Interviewer: The target is a gelsolin-like domain-containing protein from Nematocida, with this sequence: MDWSDYFNTYMKMPGIIRQAALIYESSVIANESTDTFLDKRAIRRLWQKKKPKDSVIIGGAKYLYIRDIVDEQDGYSISLYQKVKDDSDDPEEANVMFVSCMDNLLWVGTFNNNQKTQVISFMEPISSHIFAHIVQNEE

The starting minibinder has this sequence: SKKKRKLRKKLEKELEKLKERYQEIIANFMAETGGMDEIPEKIRENFDRQMKKHFKKMYKVLRKLRKL

The two are predicted to dock like this:
């Protein structure tokens, strides 16, 4: 499967999901807005089991784990992280990050909290489909 | 073979149509829900139904292409 084509076709909300990446194990296989968004340390931290005070540095900003919106089971979960506030005065800043874990895939994207309902309604069905598709195709 | 090439081209065209329909579904959802604090359950259920139907069709086309 060409994941770059899949990501570009199905996994974008232009102007709403700002920075985004699709990761297979330790490698970024597709991204948007892209340069130094994720490094290997950040990827490693995103694969770890989360605890309430866990944090990760993404694009120079610190994000704190909030909660799972899909609880982890059988290699599938969706989690939210909150950007630690800095001196930015941009109310449209992407200040929330979703992390979708689908077996050996991670999908990471940032968005403004005021668009949370749109983003979750969009990405949750896609994550569910990808997870089901990967399981069926790995045989 | 010529027959496999014709079928591949037909399936690729069908996949492009599905991609276009998907973009319409997303655009409509964004327009319908823009500015809402909460999305009404009926709108969310309809969007979820459209998404499931689309991915089912797309998966069938992708599977046929993989077999060629």
């Amino acid at each position: 499967m060409d994941w770059s084509d899949y990501f570009n076709t199905y996994m974008k909300m232009p102007g709403i999901i700002r920075q985004a990446a699709l990761i297979y194990e330790s490698s970024v296989i597709a991204n948007e807005s892209t340069d130094t968004f994720l490094d290997k340390r950040a990827i490693r931290r995103l694969w770890q089991k989360k605890k309430p005070k866990d944090s990760v540095i993404i694009g120079g900003a610190k994000y704190l784990y909030i909660r799972d919106i899909v609880d982890e089971q059988d290699g599938y979960s969706i989690s939210l992280y909150q950007k630690v506030k800095d001196d930015s005065d941009d109310p449209e800043e992407a200040n929330v990050m979703f992390v979708s874990c689908m077996d050996n895939l991670l999908w990471v994207g940032t968005f403004n909290n005021n668009q949370k309902t749109q983003v979750i309604s969009f990405m949750e069905p896609i994550s569910s489909h990808i997870f089901a598709h990967i399981v069926q195709n790995e045989e | 073979s010529k027959k496999k090439r014709k079928l591949r081209k037909k399936l690729e065209k069908e996949l492009e149509k599905l991609k276009e329909r998907y973009q319409e579904i997303i655009a409509n959802f964004m327009a319908e829900t823009g500015g809402m604090d909460e999305i009404p359950e009926k709108i969310r259920e309809n969007f979820d139904r459209q998404m499931k139907k689309h991915f089912k069709k797309m998966y069938k086309v992708l599977r046929k292409l993989r077999k060629l």

All the structures and shifts in binding discussed here come from computation, not from measurement.

What happens when the binder's Phe55 is changed to Val?

Designer: Predicted affinity falls steeply. Phe55, on the binder's second helix, lies against the target's Tyr10, Ile126 and His129. Valine is probably too short to span that patch, though the candidate has no reliable modelled position on the target to confirm this.

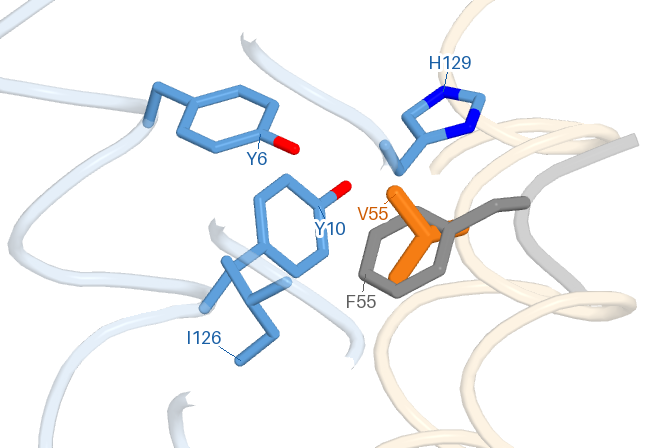
Phe55 to Val, with the old side chain in gray, the new one in orange, and the target's Tyr6, Tyr10, Ile126 and His129 in blue. The close-ups each come from a single predicted structure, whose polar contacts are dashed; the discussion ignores those that don't recur across predictions.

Interviewer: What about Met30 to Phe, on the binder's first helix?

Designer: Predicted affinity holds level. Methionine touches the target's Met13 and Ile16, and the ring keeps both while reaching Gln118 and Phe122 as well. The broader contact brings no clear benefit, so the starting design remains the parent, the one from which each candidate is made.

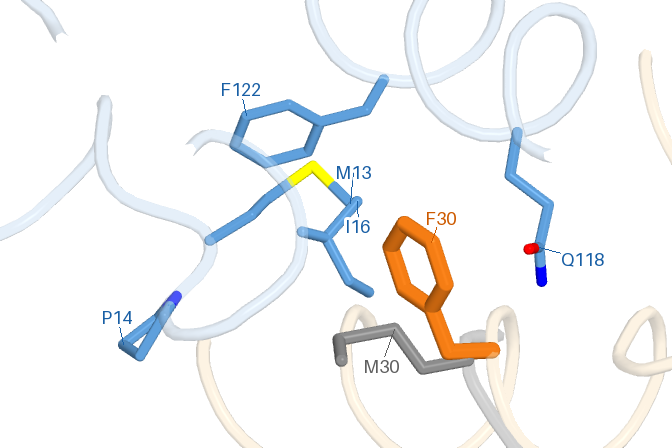
Met30 to Phe, beside the target's Met13, Ile16, Gln118 and Phe122.

Interviewer: And Gln23 to Lys, on the same helix?

Designer: There is little change in predicted affinity. Glutamine hydrogen-bonds to the backbone of the target's Thr9, whereas lysine finds no lasting partner. That bond seems dispensable, perhaps because water can satisfy the same groups.

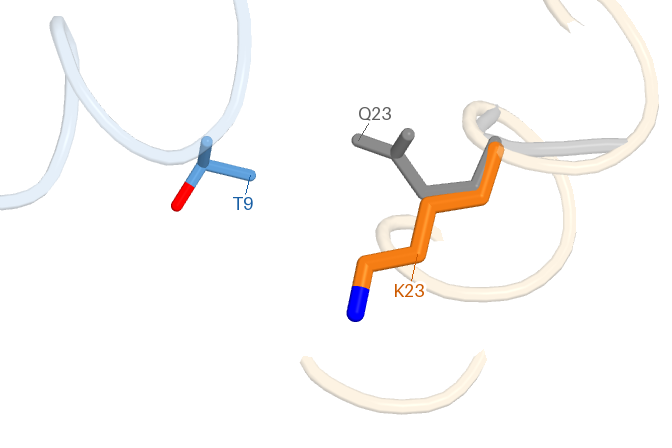
Gln23 to Lys, shown with the target's Thr9.

Interviewer: How does Asp37 to Glu fare?

Designer: Predicted affinity stays about the same. This residue is in the loop between the binder's helices, where aspartate only grazes the target's Thr117. Glutamate hydrogen-bonds to that threonine through its own backbone, and the binder's Ile39 gains contact with the target's Gln118, but this is not enough to replace the parent.

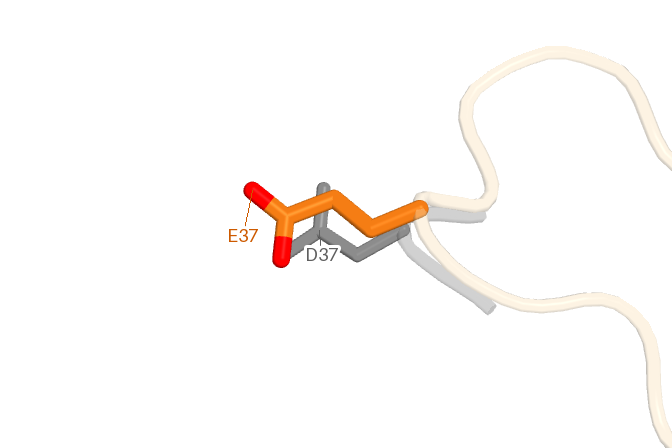
Asp37 to Glu, with no target residue near enough to be drawn.

Interviewer: What does Phe55 to Asp do?

Designer: It causes a large fall in predicted affinity, and the binder can no longer be placed with confidence. Aspartate is short and charged. It would presumably give up the ring's packing against the target's Tyr10, Ile126 and His129, and burying a carboxylate beside nonpolar groups is generally costly.

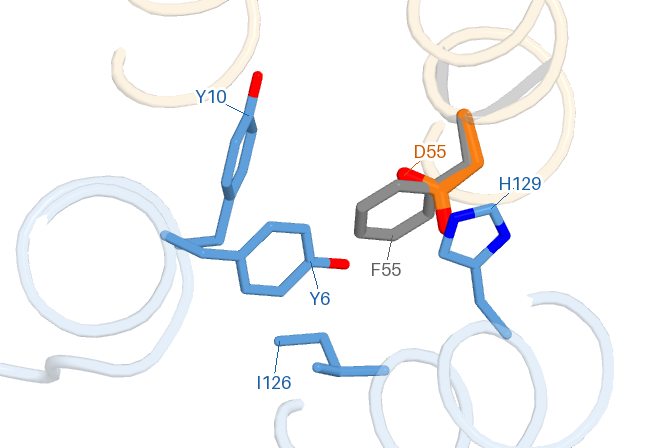
Phe55 to Asp, laid onto the parent's pose, with the target's Tyr6, Tyr10, Ile126 and His129.

Interviewer: And Phe55 to Ile?

Designer: Predicted affinity falls, though less than with valine or aspartate. Again the modelled complex is too uncertain to show new contacts. Taken together, these candidates suggest that being hydrophobic is not sufficient here, and that the target's patch favors the reach and flat face of the ring.

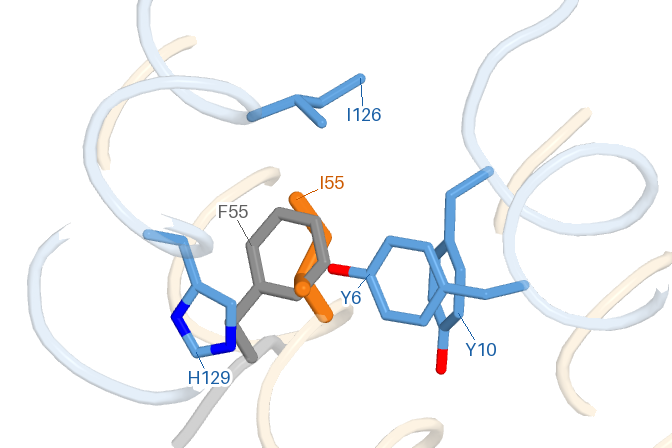
Phe55 to Ile, among the target's Tyr6, Tyr10, Ile126 and His129.

Interviewer: Back on the first helix, what comes of Lys19 to Ile?

Designer: That lowers predicted affinity. The lysine forms a salt bridge with the target's Asp5 and rests against its Thr9. Isoleucine has neither the charge nor the length, which may explain the loss, although this candidate gives no dependable pose to inspect.

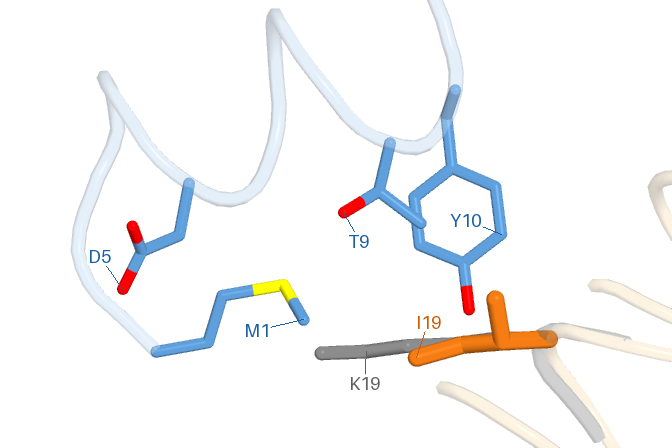
Lys19 to Ile, near the target's Met1, Asp5, Thr9 and Tyr10.

Interviewer: How about Phe47 to Met, on the second helix?

Designer: Predicted affinity is essentially unchanged. The ring sits against the target's Phe122, which methionine only brushes. Other contacts shift both ways: the binder's Met51 reaches the target's Pro125, for example, while the binder's Phe55 loses the target's Ile126. The gains and losses may cancel.

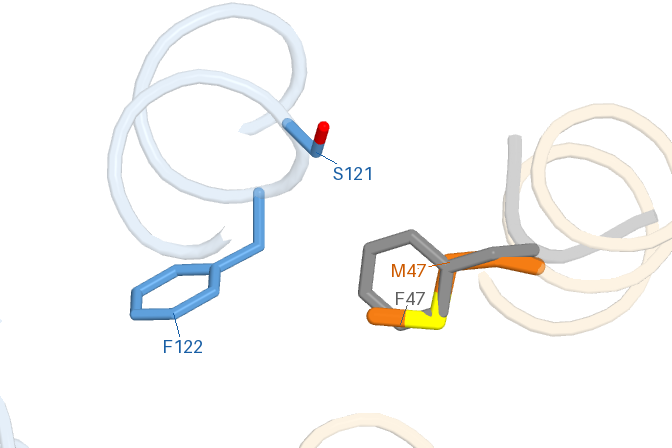
Phe47 to Met, next to the target's Ser121 and Phe122.

Interviewer: Further along that helix, what about Tyr59 to Lys?

Designer: It leaves predicted affinity about where it is. Tyrosine leans on the target's His133, and lysine hardly reaches it, so this ring appears to matter much less than the binder's Phe55. The starting design is still the parent.

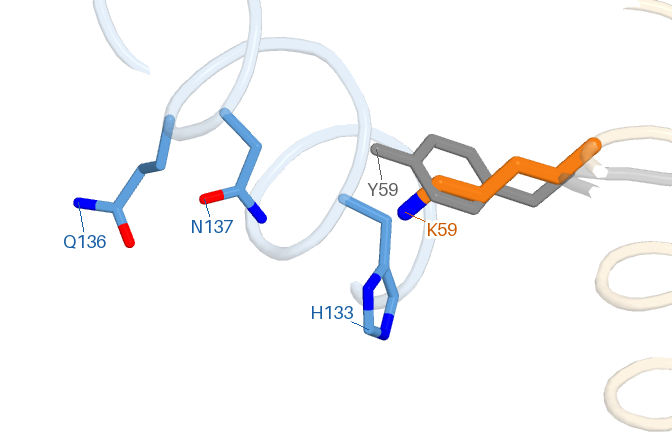
Tyr59 to Lys, with the target's His133, Gln136 and Asn137.

Interviewer: What is the effect of Tyr22 to Phe?

Designer: Predicted affinity rises. On the first helix, tyrosine touches the target's Tyr10 and hydrogen-bonds to its backbone. Phenylalanine gives up the bond, stays against Tyr10, and adds the target's Met13 and Ile126. Without a hydroxyl to satisfy, the ring can plausibly settle further into this nonpolar surface. Elsewhere, the binder's His54 gains a hydrogen bond to the same Tyr10, and the binder's Met58 meets the target's Met1. This candidate becomes the parent.

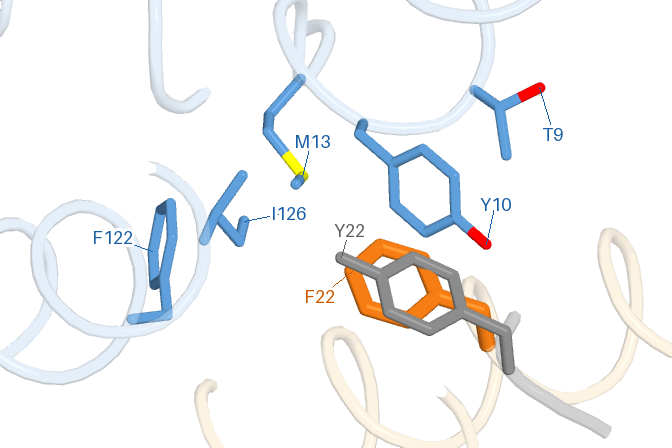
Tyr22 to Phe, among the target's Thr9, Tyr10, Met13, Phe122 and Ile126.

Interviewer: On that parent, what does Ile26 to Lys do?

Designer: It raises predicted affinity. Isoleucine, a turn along from the binder's Phe22, contacts the target's Met13 and Phe122. Lysine keeps the Phe122 contact and hydrogen-bonds to the backbone of the target's Lys12. Its carbon chain likely serves as packing surface while its amine reaches a carbonyl in the target's loop. The binder's Phe22 also picks up the target's Thr9. Lys26 is carried forward with Phe22.

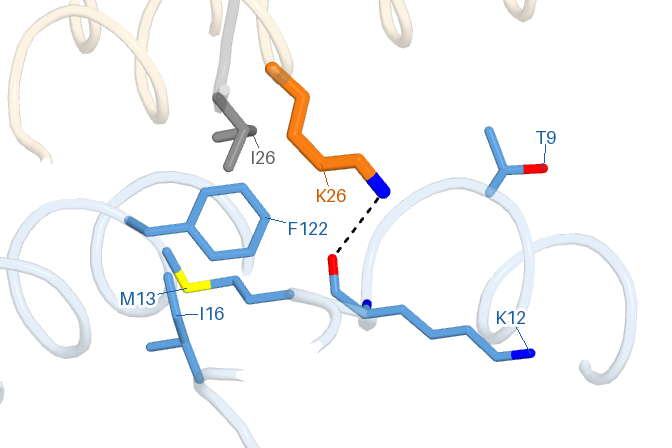
Ile26 to Lys, beside the target's Lys12, Met13 and Phe122.

Interviewer: And Thr33 to Tyr?

Designer: Predicted affinity falls sharply. Near the end of the first helix, threonine both nestles against the target's Gln118 and hydrogen-bonds to it, while tyrosine makes only glancing contact. Both carry a hydroxyl, but tyrosine holds it much farther out, probably too far for so close a partner. Thr33 stays.

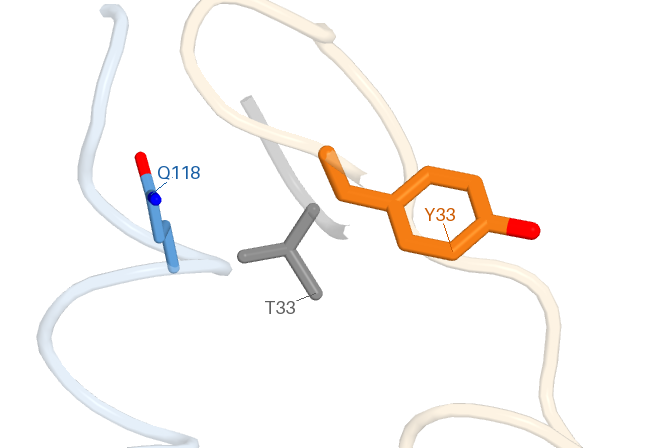
Thr33 to Tyr, shown with the target's Gln118.

Interviewer: What happens with Asp48 to Phe, on the second helix?

Designer: The result is a fall in predicted affinity. Aspartate skims the target's Pro125 and His129, and the ring makes fuller contact with the proline. However, the binder's Leu15, Phe22 and Lys52 lose touch with the target's Met1, Thr9 and His129, respectively. Despite some gains elsewhere, the added bulk may disturb the overall fit, and the mutation is not kept.

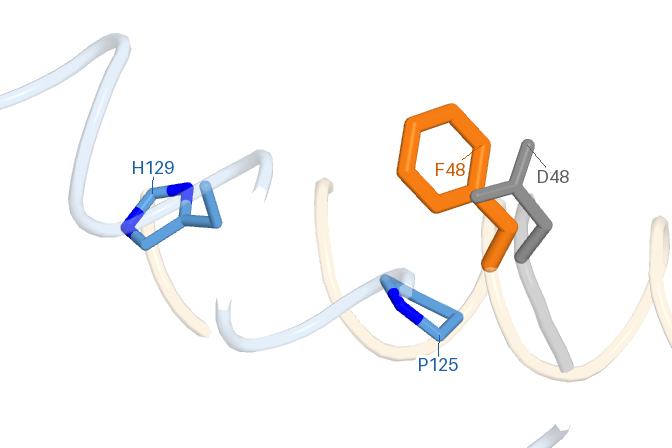
Asp48 to Phe, near the target's Pro125 and His129.

Interviewer: One turn along, how does Lys52 to Phe compare?

Designer: Predicted affinity hardly moves. Either side chain lies against the target's His129, and nothing else changes. The ring apparently offers no more than the carbon chain of lysine, so the parent stands.

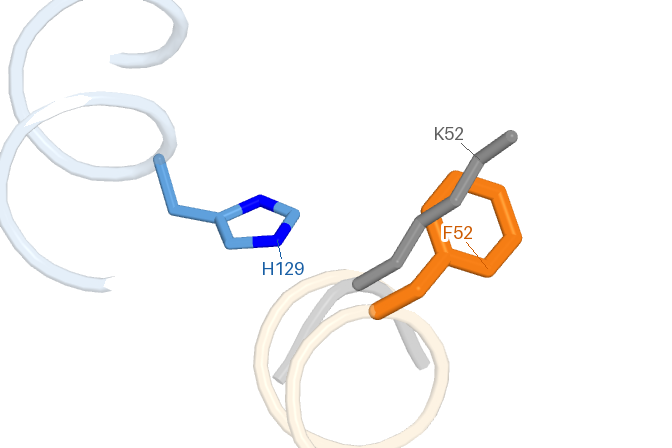
Lys52 to Phe, next to the target's His129.

Interviewer: In the binder's loop, what about Ile39 to Val?

Designer: Here predicted affinity rises. Isoleucine touches the target's Thr117, and valine touches both that residue and the target's Ser121. The binder's Arg44 now meets that serine too, while the binder's Asp48 rests on the target's Pro125 and hydrogen-bonds to its His129. Removing a carbon may let the loop and the start of the second helix sit closer. Val39 joins Phe22 and Lys26 in the parent.

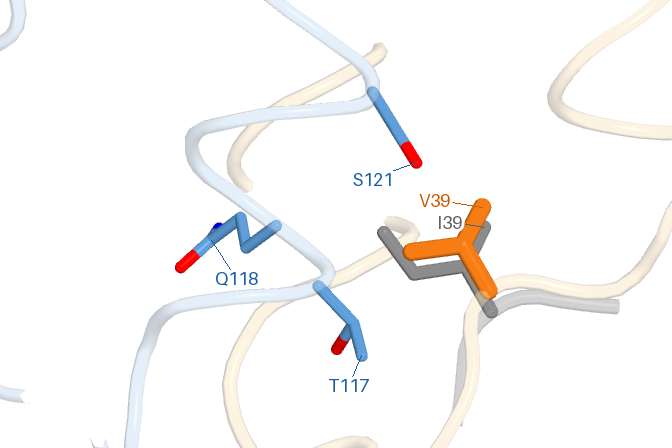
Ile39 to Val, with the target's Thr117, Gln118 and Ser121.

Interviewer: What follows from Arg66 to Thr?

Designer: Predicted affinity falls. Arginine, at the far end of the second helix, just reaches the target's Asn137 and Glu138, whereas threonine holds no stable contact. The binder's Met51 also loses the target's Ile126, and the binder's Phe55 loses the target's Ile130 and His133. Attraction to the glutamate might help keep this helix seated even without close packing. Arg66 is retained.

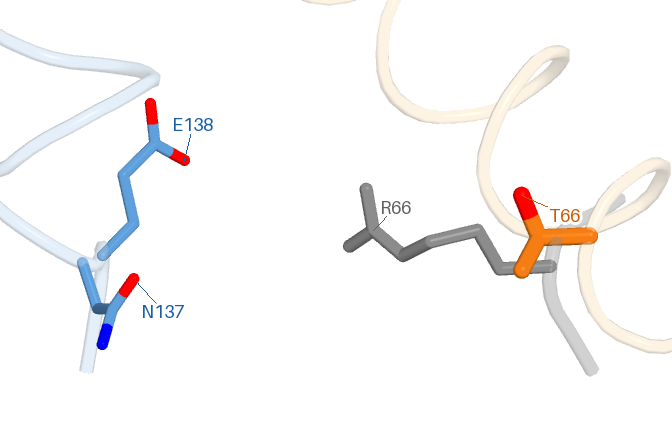
Arg66 to Thr, near the target's Asn137 and Glu138.

Interviewer: How does Met30 to Phe behave in the current parent?

Designer: Once more, predicted affinity is steady. Methionine contacts the target's Met13 and, through its own backbone, hydrogen-bonds to the target's Gln118. Phenylalanine preserves both and adds packing with the target's Ile16, Gln118 and Phe122. But the binder's Phe22 loses the target's Phe122 and Ile126, so contact seems to be traded between positions. Met30 stays.

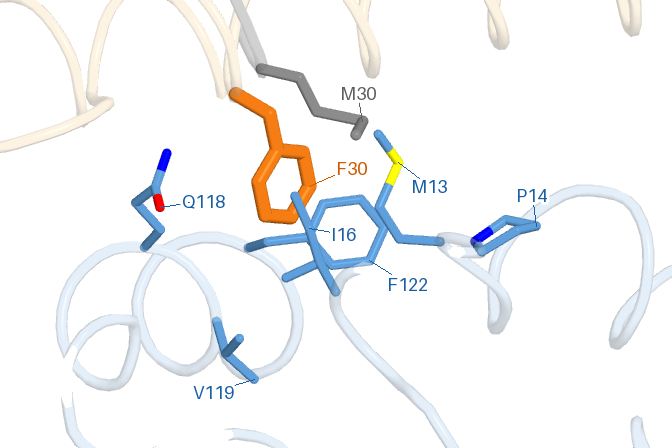
Met30 to Phe, among the target's Met13, Pro14, Ile16, Gln118 and Phe122.

Interviewer: And Phe47 to Ile?

Designer: No clear shift appears in predicted affinity. The ring lies against the target's Phe122, Pro125 and Ile126, while isoleucine merely grazes the target's Ser121, and the binder's Val39 and Asp48 lose contacts too. New contacts from the binder's Lys26 and Met30 may compensate, but the contacts do not fully explain this tolerance. The parent is kept.

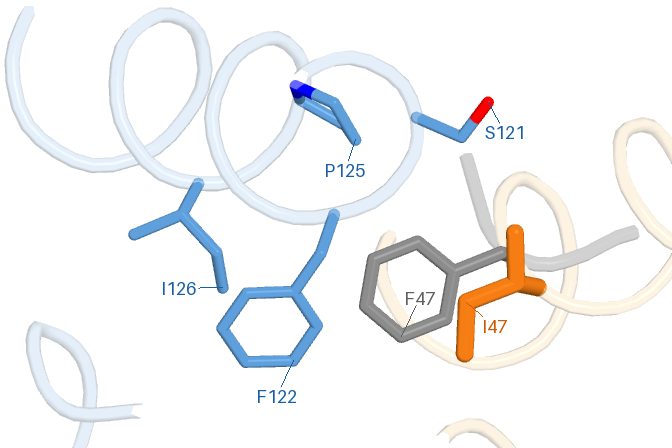
Phe47 to Ile, beside the target's Ser121, Phe122, Pro125 and Ile126.

Interviewer: Which design ranks highest overall?

Designer: The one combining Tyr22 to Phe, Ile26 to Lys and Ile39 to Val. Its predicted affinity is far above that of the start, and its interface is modelled with confidence. Its sequence is: SKKKRKLRKKLEKELEKLKERFQEIKANFMAETGGMDEVPEKIRENFDRQMKKHFKKMYKVLRKLRKL

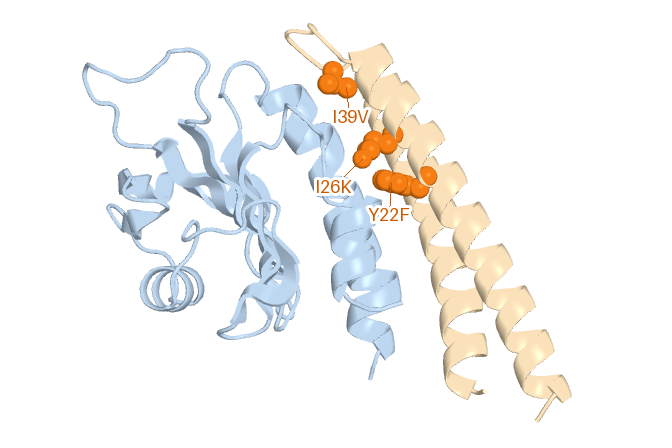
The whole final complex, with the target in pale blue, the binder in pale orange, and the side chains that differ from the start as orange spheres.

Interviewer: What does this target want from a binder?

Designer: The predictions favor phenylalanine at binder positions 22 and 55, against the largely nonpolar surface around the target's Tyr10 and Ile126. Around that core, they favor polar side chains of suitable length: Lys26 reaching the backbone of the target's Lys12, and the short Thr33 meeting the target's Gln118. In the binder's loop, valine is preferred to the larger isoleucine at 39. Long, positive side chains are favored at binder positions 19 and 66, although the salt bridge from Lys19 is absent in the final model, where it rests on the target's Met1 and Thr9.

On the binder, the predictions argue against smaller or charged replacements at 55, bulky rings at 33 and 48, and short, uncharged residues at 19 and 66. Positions 23, 30, 37, 47, 52 and 59 tolerate the mutations tried, whether contacts are gained or lost, so extra contact at one residue is best judged alongside what happens across the rest of the interface.